A methionine in a loop of the DUF3347 domain-containing protein from Croceibacter atlanticus sits amid the site considered here, with a proline, a cysteine, a second methionine and several lysines nearby. The design that faces this target is a 64-residue minibinder. All structures and binding effects described here are computed predictions, and none has been measured.

Target sequence: MKRNSYLVLALGLFLVMSCKNNSKDTDTPETVTVNTTAKEIHKAAPTTVEFSSDEVAIAYSGYNAIKTALVNTNFSEAKSKAETSLDTLRKTELKSGYIDALALLAVEDNIDGQREAFEAVTQEMTNLVEGNIATGKLYYQYCPMAFNNKGAYWLSNEEAIRNPYFGDKMLKCGLVERDIE

Starting binder sequence: QQEAQRIYNFFQRQYRESETDEERQEFLERFEQYLKQQIKKTKDRKLRKFLKALLKFVRRLKRQ

Here is the predicted structure of the unmutated complex.
């Protein structure tokens, strides 16, 4: 009788301490606090635009993936997407300065070089899509403060501004300059 | 003038879109430098006067 009462009291005390330790252990696994919760992973919106040419559609799909990687300040993803797009386009009949501009981006070895090369990639993509949109529209977007206030453009199938030259530093820096339809 | 309106619309949009004090201060710091450059480059006396007024307002916002 006395030993059983002692056992119940001892178990009660251990359970209370276990609850405290469980609270601390619950705090331990939390990549939530180390997780980049202050840094959202921005995903490419589905392309709802239809192009008059399959090659232009393929090119834009790669462009949008590269842009999204730059929005996320992700060098490795931008490089991987550029290389994949380049390999795909070289198997098509597309003849365009876009392929040359894309090749220059693909060989860059850092995010700043990729962003600098992305200006020419955007200019060439703009040339490809003008007059080749069958349905929908693209947004020609601009940030006046990119590249030490020189300004820079990009294309998006979303009206919302997600700046590929600044990423999270100035994610919403920009305006829609015009529509392309 | 169209250029003054374009610059002011960009400022208003960016200031409104800043969600945190850190984003807002980062924008104001960069936009101050942008305004200084535009003031230096412009030959339009009316535009320069507008930009100087906007620069003064931006500096006031930075101190808040």
């Amino acid at each position: 009788m006395k030993r059983n009462s002692y056992l119940v009291l001892a178990l009660g005390l251990f359970l209370v301490m276990s609850c405290k330790n469980n609270s601390k252990d619950t705090d331990t696994p939390e990549t939530v606090t180390v997780n980049t919760t202050a840094k959202e992973i921005h995903k490419a919106a589905p392309t709802t635009v239809e192009f008059s040419s399959d090659e232009v559609a393929i090119a834009y799909s790669g462009y949008n993936a590269i842009k999204t990687a730059l929005v996320n300040t992700n060098f490795s993803e931008a490089k991987s997407k550029a290389e994949t797009s380049l390999d795909t386009l070289r198997k098509t009949e597309l003849k365009s300065g876009y392929i040359d501009a894309l090749a220059l981006l693909a060989v860059e070895d850092n995010i700043d070089g990729q962003r600098e090369a992305f200006e020419a990639v955007t200019q060439e993509m703009t040339n490809l899509v003008e007059g080749n949109i069958a349905t929908g529209k693209l947004y020609y977007q601009y940030c006046p403060m990119a590249f030490n206030n020189k300004g820079a453009y990009w294309l998006s199938n979303e009206e919302a501004i997600r700046n590929p030259y600044f990423g999270d530093k100035m994610l919403k820096c920009g305006l829609v300059e015009r529509d392309i339809e | 003038q169209q250029e003054a309106q374009r610059i002011y619309n960009f400022f208003q949009r960016q200031y409104r879109e800043s969600e945190t004090d850190e984003e807002r201060q980062e924008f104001l710091e960069r936009f101050e430098q942008y305004l200084k450059q535009q003031i230096k480059k412009t030959k339009d006396r009316k535009l320069r006067k507008f930009l100087k007024a906007l620069l003064k307002f931006v500096r006031r916002l930075k101190r808040q």

In the starting design, target Met145 is surrounded by binder Phe10 from helix 1 and Phe27, Arg30, Phe31 and Tyr34 from helix 2. Binder Arg13 and Gln14 hydrogen-bond to the target backbone from Lys172 to Gly174, while binder Glu17 and Glu19 form salt bridges with target Lys172. Each trial mutates the parent, meaning the best binder so far, and is compared with it.

Trial 1 changes Glu17 to Lys in helix 1 and is predicted to leave binding about the same. The salt bridge to target Lys172 is lost, but the new lysine still rests against that residue and hydrogen-bonds to its backbone and that of Gly174. The binder shifts, and its Gln14 loses a hydrogen bond to target Cys173. Gains and losses may cancel, and the mutation is not kept.

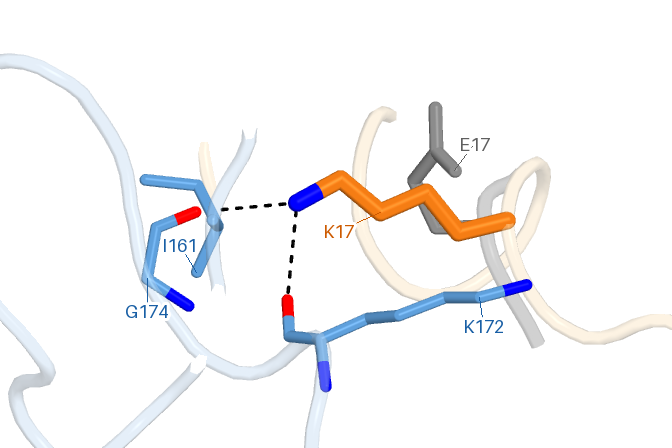
Glu17 to Lys near target Ile161, Lys172 and Gly174, with the old side chain in gray, the new one in orange and target residues in blue. Dashes in these pictures mark polar contacts in a single prediction; the text goes by what most predictions agree on, which may be fewer bonds.

Trial 2 combines Arg30 to Ile, Phe31 to Tyr and Gln37 to His in helix 2, and is predicted to impair binding severely. In the parent, the first two positions touch target Met145 and the third touches target Asn149. The variant cannot be placed reliably. A hydroxyl beside the nonpolar methionine may be unfavorable, but no single mutation can be blamed.

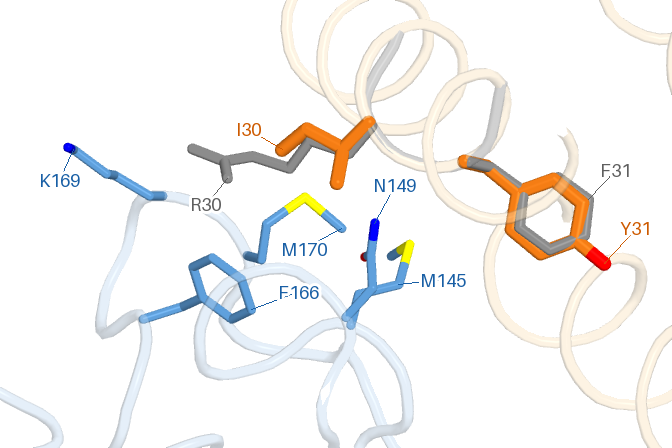
Arg30 to Ile and Phe31 to Tyr, overlaid on the parent's pose, with target Met145, Asn149, Phe166, Lys169 and Met170.

In trial 3, Arg6 to Ser in helix 1 is predicted to impair binding. Neither side chain makes a lasting contact with the target, so direct contacts do not explain the result. The effect may be indirect, since the binder moves and its Arg30 leaves target Met145.

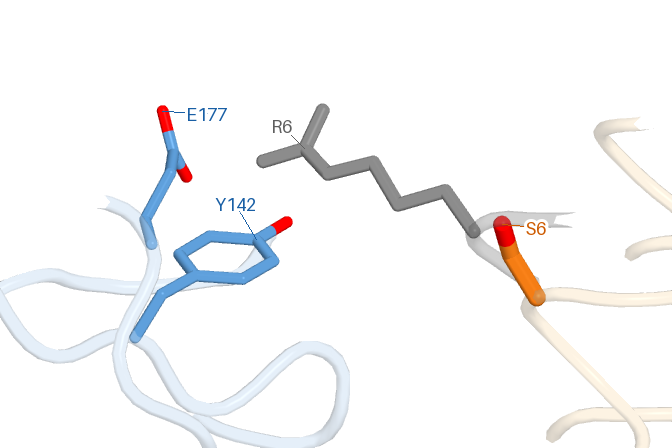
Arg6 to Ser, with target Tyr142 and Glu177.

Trial 4 introduces Glu17 to Lys, Glu19 to Asp and Phe31 to Trp, which together are predicted to impair binding greatly. No dependable model of the complex emerges. Both acidic partners of target Lys172 are altered, and a larger ring replaces one that lies against target Met145. Because Lys17 alone is tolerated, the loss probably involves the other mutations or their combination with it.

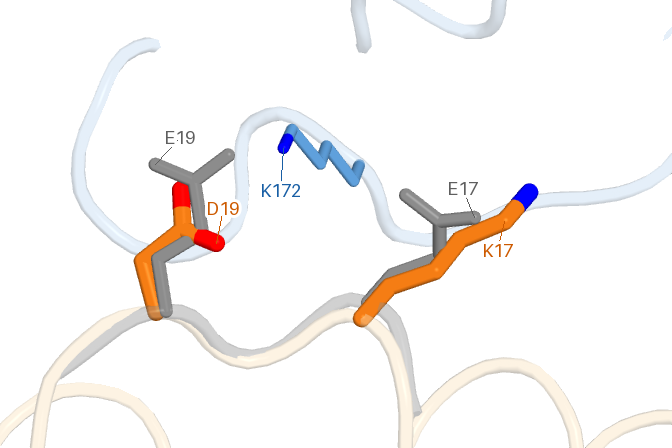
Glu17 to Lys and Glu19 to Asp, overlaid on the parent's pose, with target Lys172.

For trial 5, the mutations are Arg6 to Ile, Glu26 to Ala and Tyr34 to Lys, and binding is predicted to be severely impaired. Of the original residues, only Tyr34 has substantial contact, covering target Pro144, Met145 and Asn149. Exchanging its ring for a flexible, charged chain is a plausible cause, although the variant's position is too uncertain to show this.

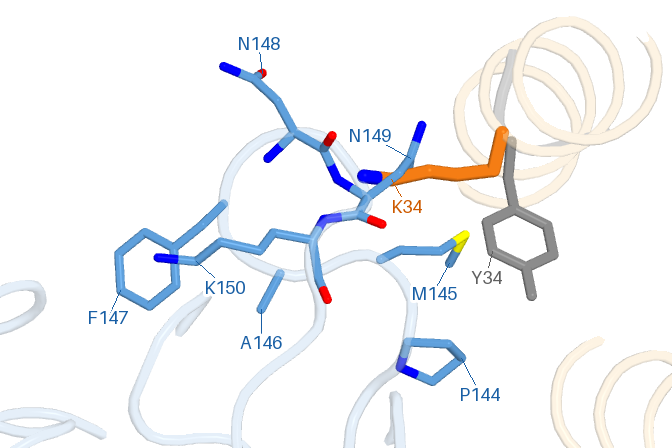
Tyr34 to Lys, overlaid on the parent's pose, with target residues Pro144 through Lys150.

Trial 6 changes Arg13 to Glu, Arg30 to Met and Tyr34 to Trp, a set predicted to impair binding. Glu13 loses the hydrogen bond to the backbone of target Gly174, and Met30 keeps target Phe166 and Met170 but gives up Met145. Trp34 retains the tyrosine's partners, while binder Phe27 slips away from target Met170. Losses on both helices may contribute.

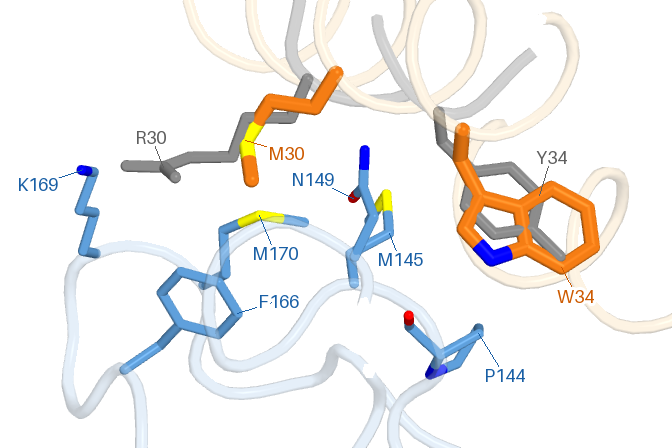
Arg30 to Met and Tyr34 to Trp, with target Pro144, Met145, Asn149, Phe166, Lys169 and Met170.

In trial 7, Glu26 to Met and Gln33 to Thr in helix 2 leave predicted binding essentially unchanged. Met26 lies against target Lys169 and Met170, which the glutamate only grazes. Position 33 remains marginal, and binder Gln37 gains a hydrogen bond to target Asn149. The added contacts bring no clear advantage, and the starting design remains the parent.

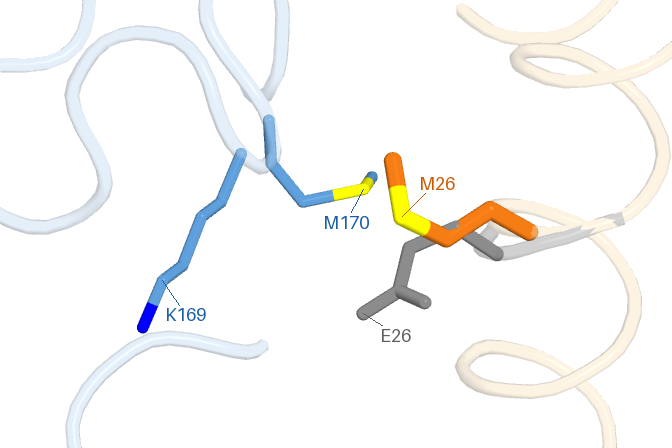
Glu26 to Met, with target Lys169 and Met170.

Trial 8 pairs Glu17 to Lys with Tyr34 to Val and is predicted to impair binding sharply. The new contacts cannot be assigned with confidence. Since Lys17 alone makes little difference, suspicion falls on the valine, which is probably too short to span target Pro144, Met145 and Asn149 as the tyrosine does.

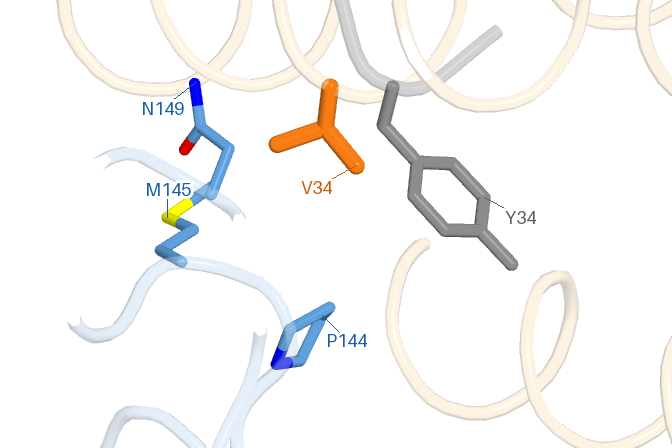
Tyr34 to Val, with target Pro144, Met145 and Asn149.

Phe27 to Glu and Arg30 to Glu, made together in trial 9, are predicted to impair binding severely. Both original side chains rest on target Met145 and Met170, and the variant has no reliable placement. Reversing the charge at position 30 might relieve repulsion from target Lys169, but burying two carboxylates against methionines probably costs much more.

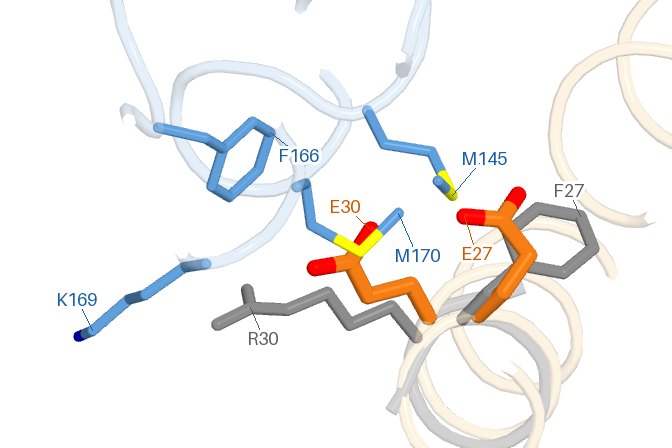
Phe27 to Glu and Arg30 to Glu, overlaid on the parent's pose, with target Met145, Phe166, Lys169 and Met170.

Trial 10 changes only Gln14 to Glu in helix 1 and is predicted to impair binding greatly. The glutamine touches target Cys173 and hydrogen-bonds to the backbone of Lys172 and Cys173. Glutamate has nearly the same shape, but it is charged and its side chain cannot donate a hydrogen bond. Although its contacts are unresolved, the result suggests that this spot accommodates a negative charge poorly.

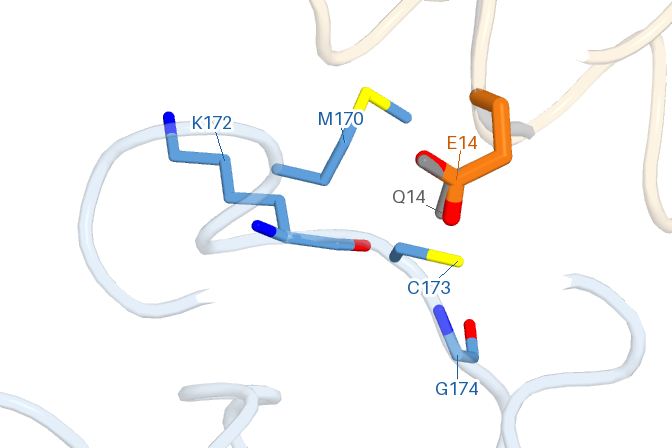
Gln14 to Glu, overlaid on the parent's pose, with target Met170, Lys172, Cys173 and Gly174.

Trial 11 combines Arg13 to Lys with Arg30 to Phe and is predicted to improve binding. Lys13 keeps the backbone hydrogen bond to target Gly174, adds one to Lys172, and lies along Gly174 and Leu175. Phe30 retains target Met145, Phe166 and Met170 and now rests against Lys169, where the arginine brought a like charge. An uncharged ring plausibly suits this largely nonpolar patch, though either mutation could supply the gain. As the binder shifts, its Glu17 disengages from target Lys172 and its Gln14 loses the hydrogen bond to target Cys173. Both mutations are carried forward.

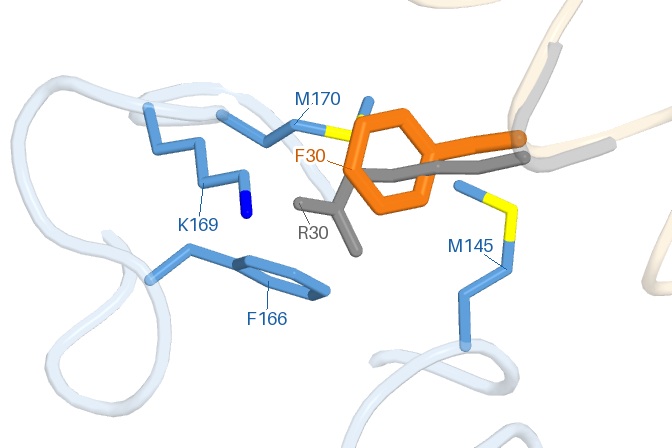
Arg30 to Phe, with target Met145, Phe166, Lys169 and Met170.

In trial 12, Gln14 to Phe, Phe27 to Ala and Gln33 to Asn are predicted to impair binding severely. No trustworthy arrangement is found. Alanine removes a ring from target Met145 and Met170, while phenylalanine may crowd the target backbone around Cys173, where Gln14 makes hydrogen bonds. Position 33 has little contact to lose, but the effects cannot be separated.

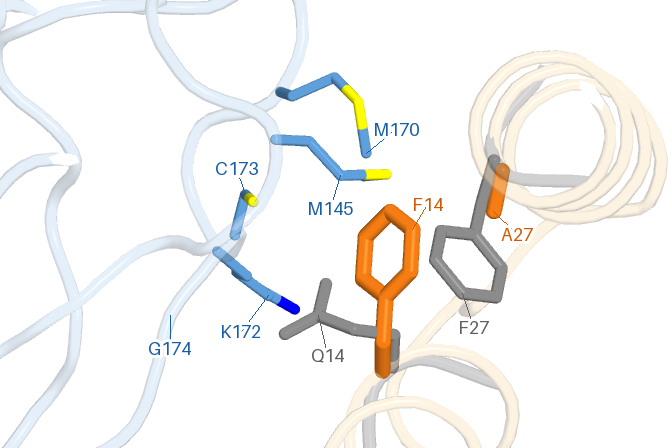
Gln14 to Phe and Phe27 to Ala, overlaid on the parent's pose, with target Met145, Met170 and Lys172 through Gly174.

With Phe10 to Trp in trial 13, binding is predicted to be greatly impaired. This helix 1 phenylalanine nestles among target Pro144, Met145, Cys173 and Leu175, whereas the tryptophan variant cannot be positioned with confidence. Both residues are aromatic, so the likely difficulty is fitting the larger indole into the same space.

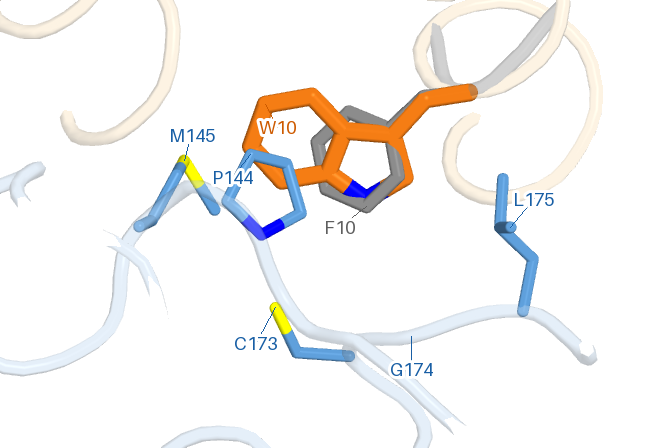
Phe10 to Trp, overlaid on the parent's pose, with target Pro144, Met145 and Cys173 through Leu175.

Trial 14 changes Glu26 to Met alone and is predicted to improve binding. The glutamate only brushes target Lys169, whereas the methionine settles against target Met170 in a shifted pose, probably extending the nonpolar interface. The contrast with trial 7 may reflect the new parent, which has Phe30 one helical turn away, or the absence of Thr33. Met26 is kept.

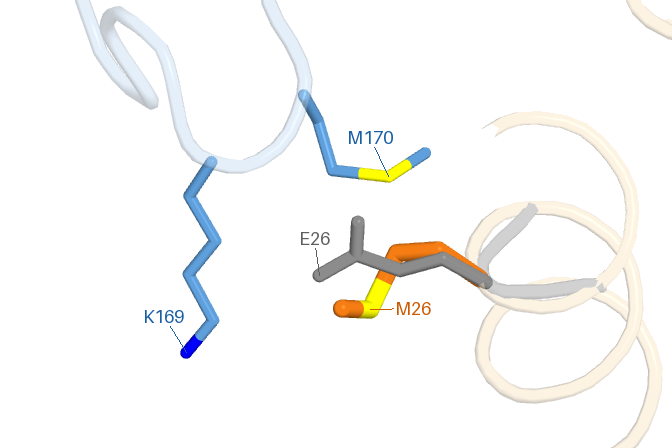
Glu26 to Met, with the earlier binder overlaid on the new pose beside target Lys169 and Met170.

Gln14 to Val, Glu23 to Asp and Gln37 to Asp, made together in trial 15, are predicted to improve binding. Val14 gives up the glutamine's backbone hydrogen bonds and fits against target Lys172 and Cys173, so those bonds appear dispensable here. In helix 2, Asp23 trades a faint contact with target Lys172 for a salt bridge with target Lys39, and Asp37 keeps the hydrogen bond to target Asn149 without the packing. Binder Lys13 loses its bond to the backbone of target Lys172. No mutation can be credited separately, and all three enter the parent.

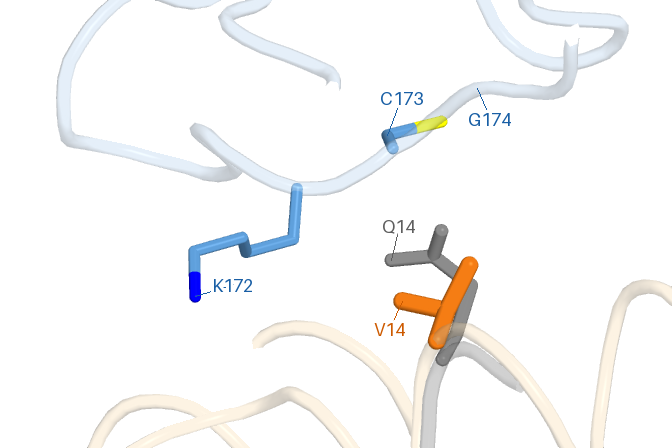
Gln14 to Val, with the earlier binder overlaid on the new pose beside target Lys172, Cys173 and Gly174.

Trial 16 introduces Glu17 to Phe, Glu22 to Leu and Asp23 to Asn, and is predicted to impair binding severely. Phe17 hardly reaches target Lys172, which Glu17 contacts in this parent. Asn23 loses the salt bridge to target Lys39, and position 22 has no stable contact in either form. The binder also moves, breaking the bonds from its Lys13 to target Gly174 and its Glu19 to target Lys172. Removing three acidic groups probably weakens attraction to this lysine-rich site.

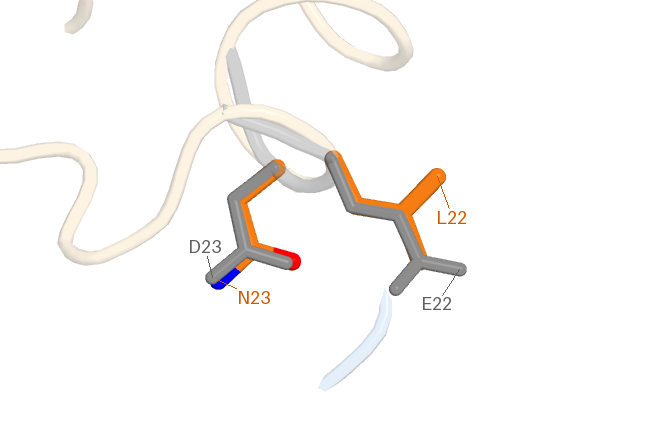
Asp23 to Asn and Glu22 to Leu, with the earlier binder overlaid on the new pose and no target residue near enough to draw.

In trial 17, Phe31 to Gly in helix 2 is predicted to have little effect on binding. Glycine scarcely reaches target Met145, and binder Phe30 also loses that contact, but binder Phe11 comes to rest against the methionine. This rearrangement may compensate for the missing ring. The mutation is not kept.

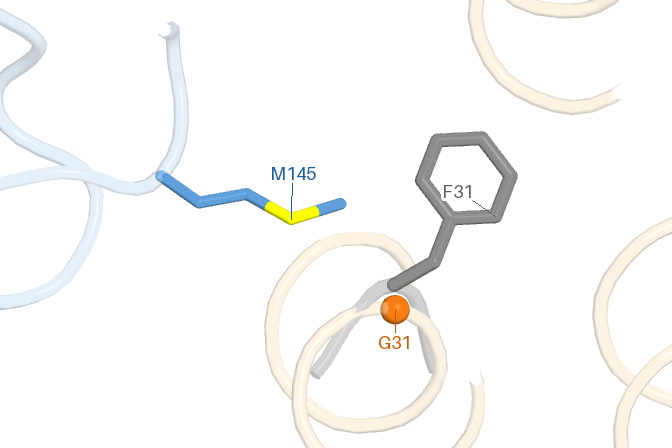
Phe31 to Gly, with target Met145.

The best design is that of trial 15, which carries Arg13 to Lys, Gln14 to Val, Glu23 to Asp, Glu26 to Met, Arg30 to Phe and Gln37 to Asp. Its interface is modelled with confidence, and it is predicted to bind far better than the starting design.

Final binder sequence: QQEAQRIYNFFQKVYRESETDEDRQMFLEFFEQYLKDQIKKTKDRKLRKFLKALLKFVRRLKRQ

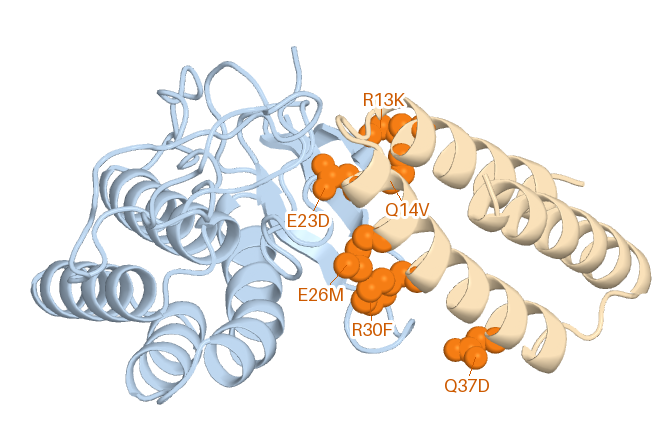
The final complex, with the target in pale blue, the binder in pale orange and side chains that differ from the start as orange spheres.

The predictions favor a binder that covers target Met145 and its neighbors with aromatic rings: Phe10 toward Pro144, Cys173 and Leu175, Phe27 and Phe30 toward Met170, and Tyr34 toward Asn149. In the later parent, methionine at binder position 26 usefully extends this surface toward target Lys169 and Met170, while the ring at position 31 appears dispensable. Along target Lys172 to Gly174, the favored design has lysine at position 13 to donate a backbone hydrogen bond and a modestly sized, uncharged residue at position 14. Around this core, binder Glu19 and Asp23 pair with target Lys172 and Lys39, and binder Asp37 hydrogen-bonds to target Asn149.

The clearest changes to avoid, each predicted to impair binding on its own, are tryptophan at binder position 10, glutamate at 14 and serine at 6. With less certainty, because they come from combined mutations, the predictions also disfavor small or charged residues at 27 and 34, larger rings at 31, and removal of several acidic side chains from a binder that faces so many target lysines.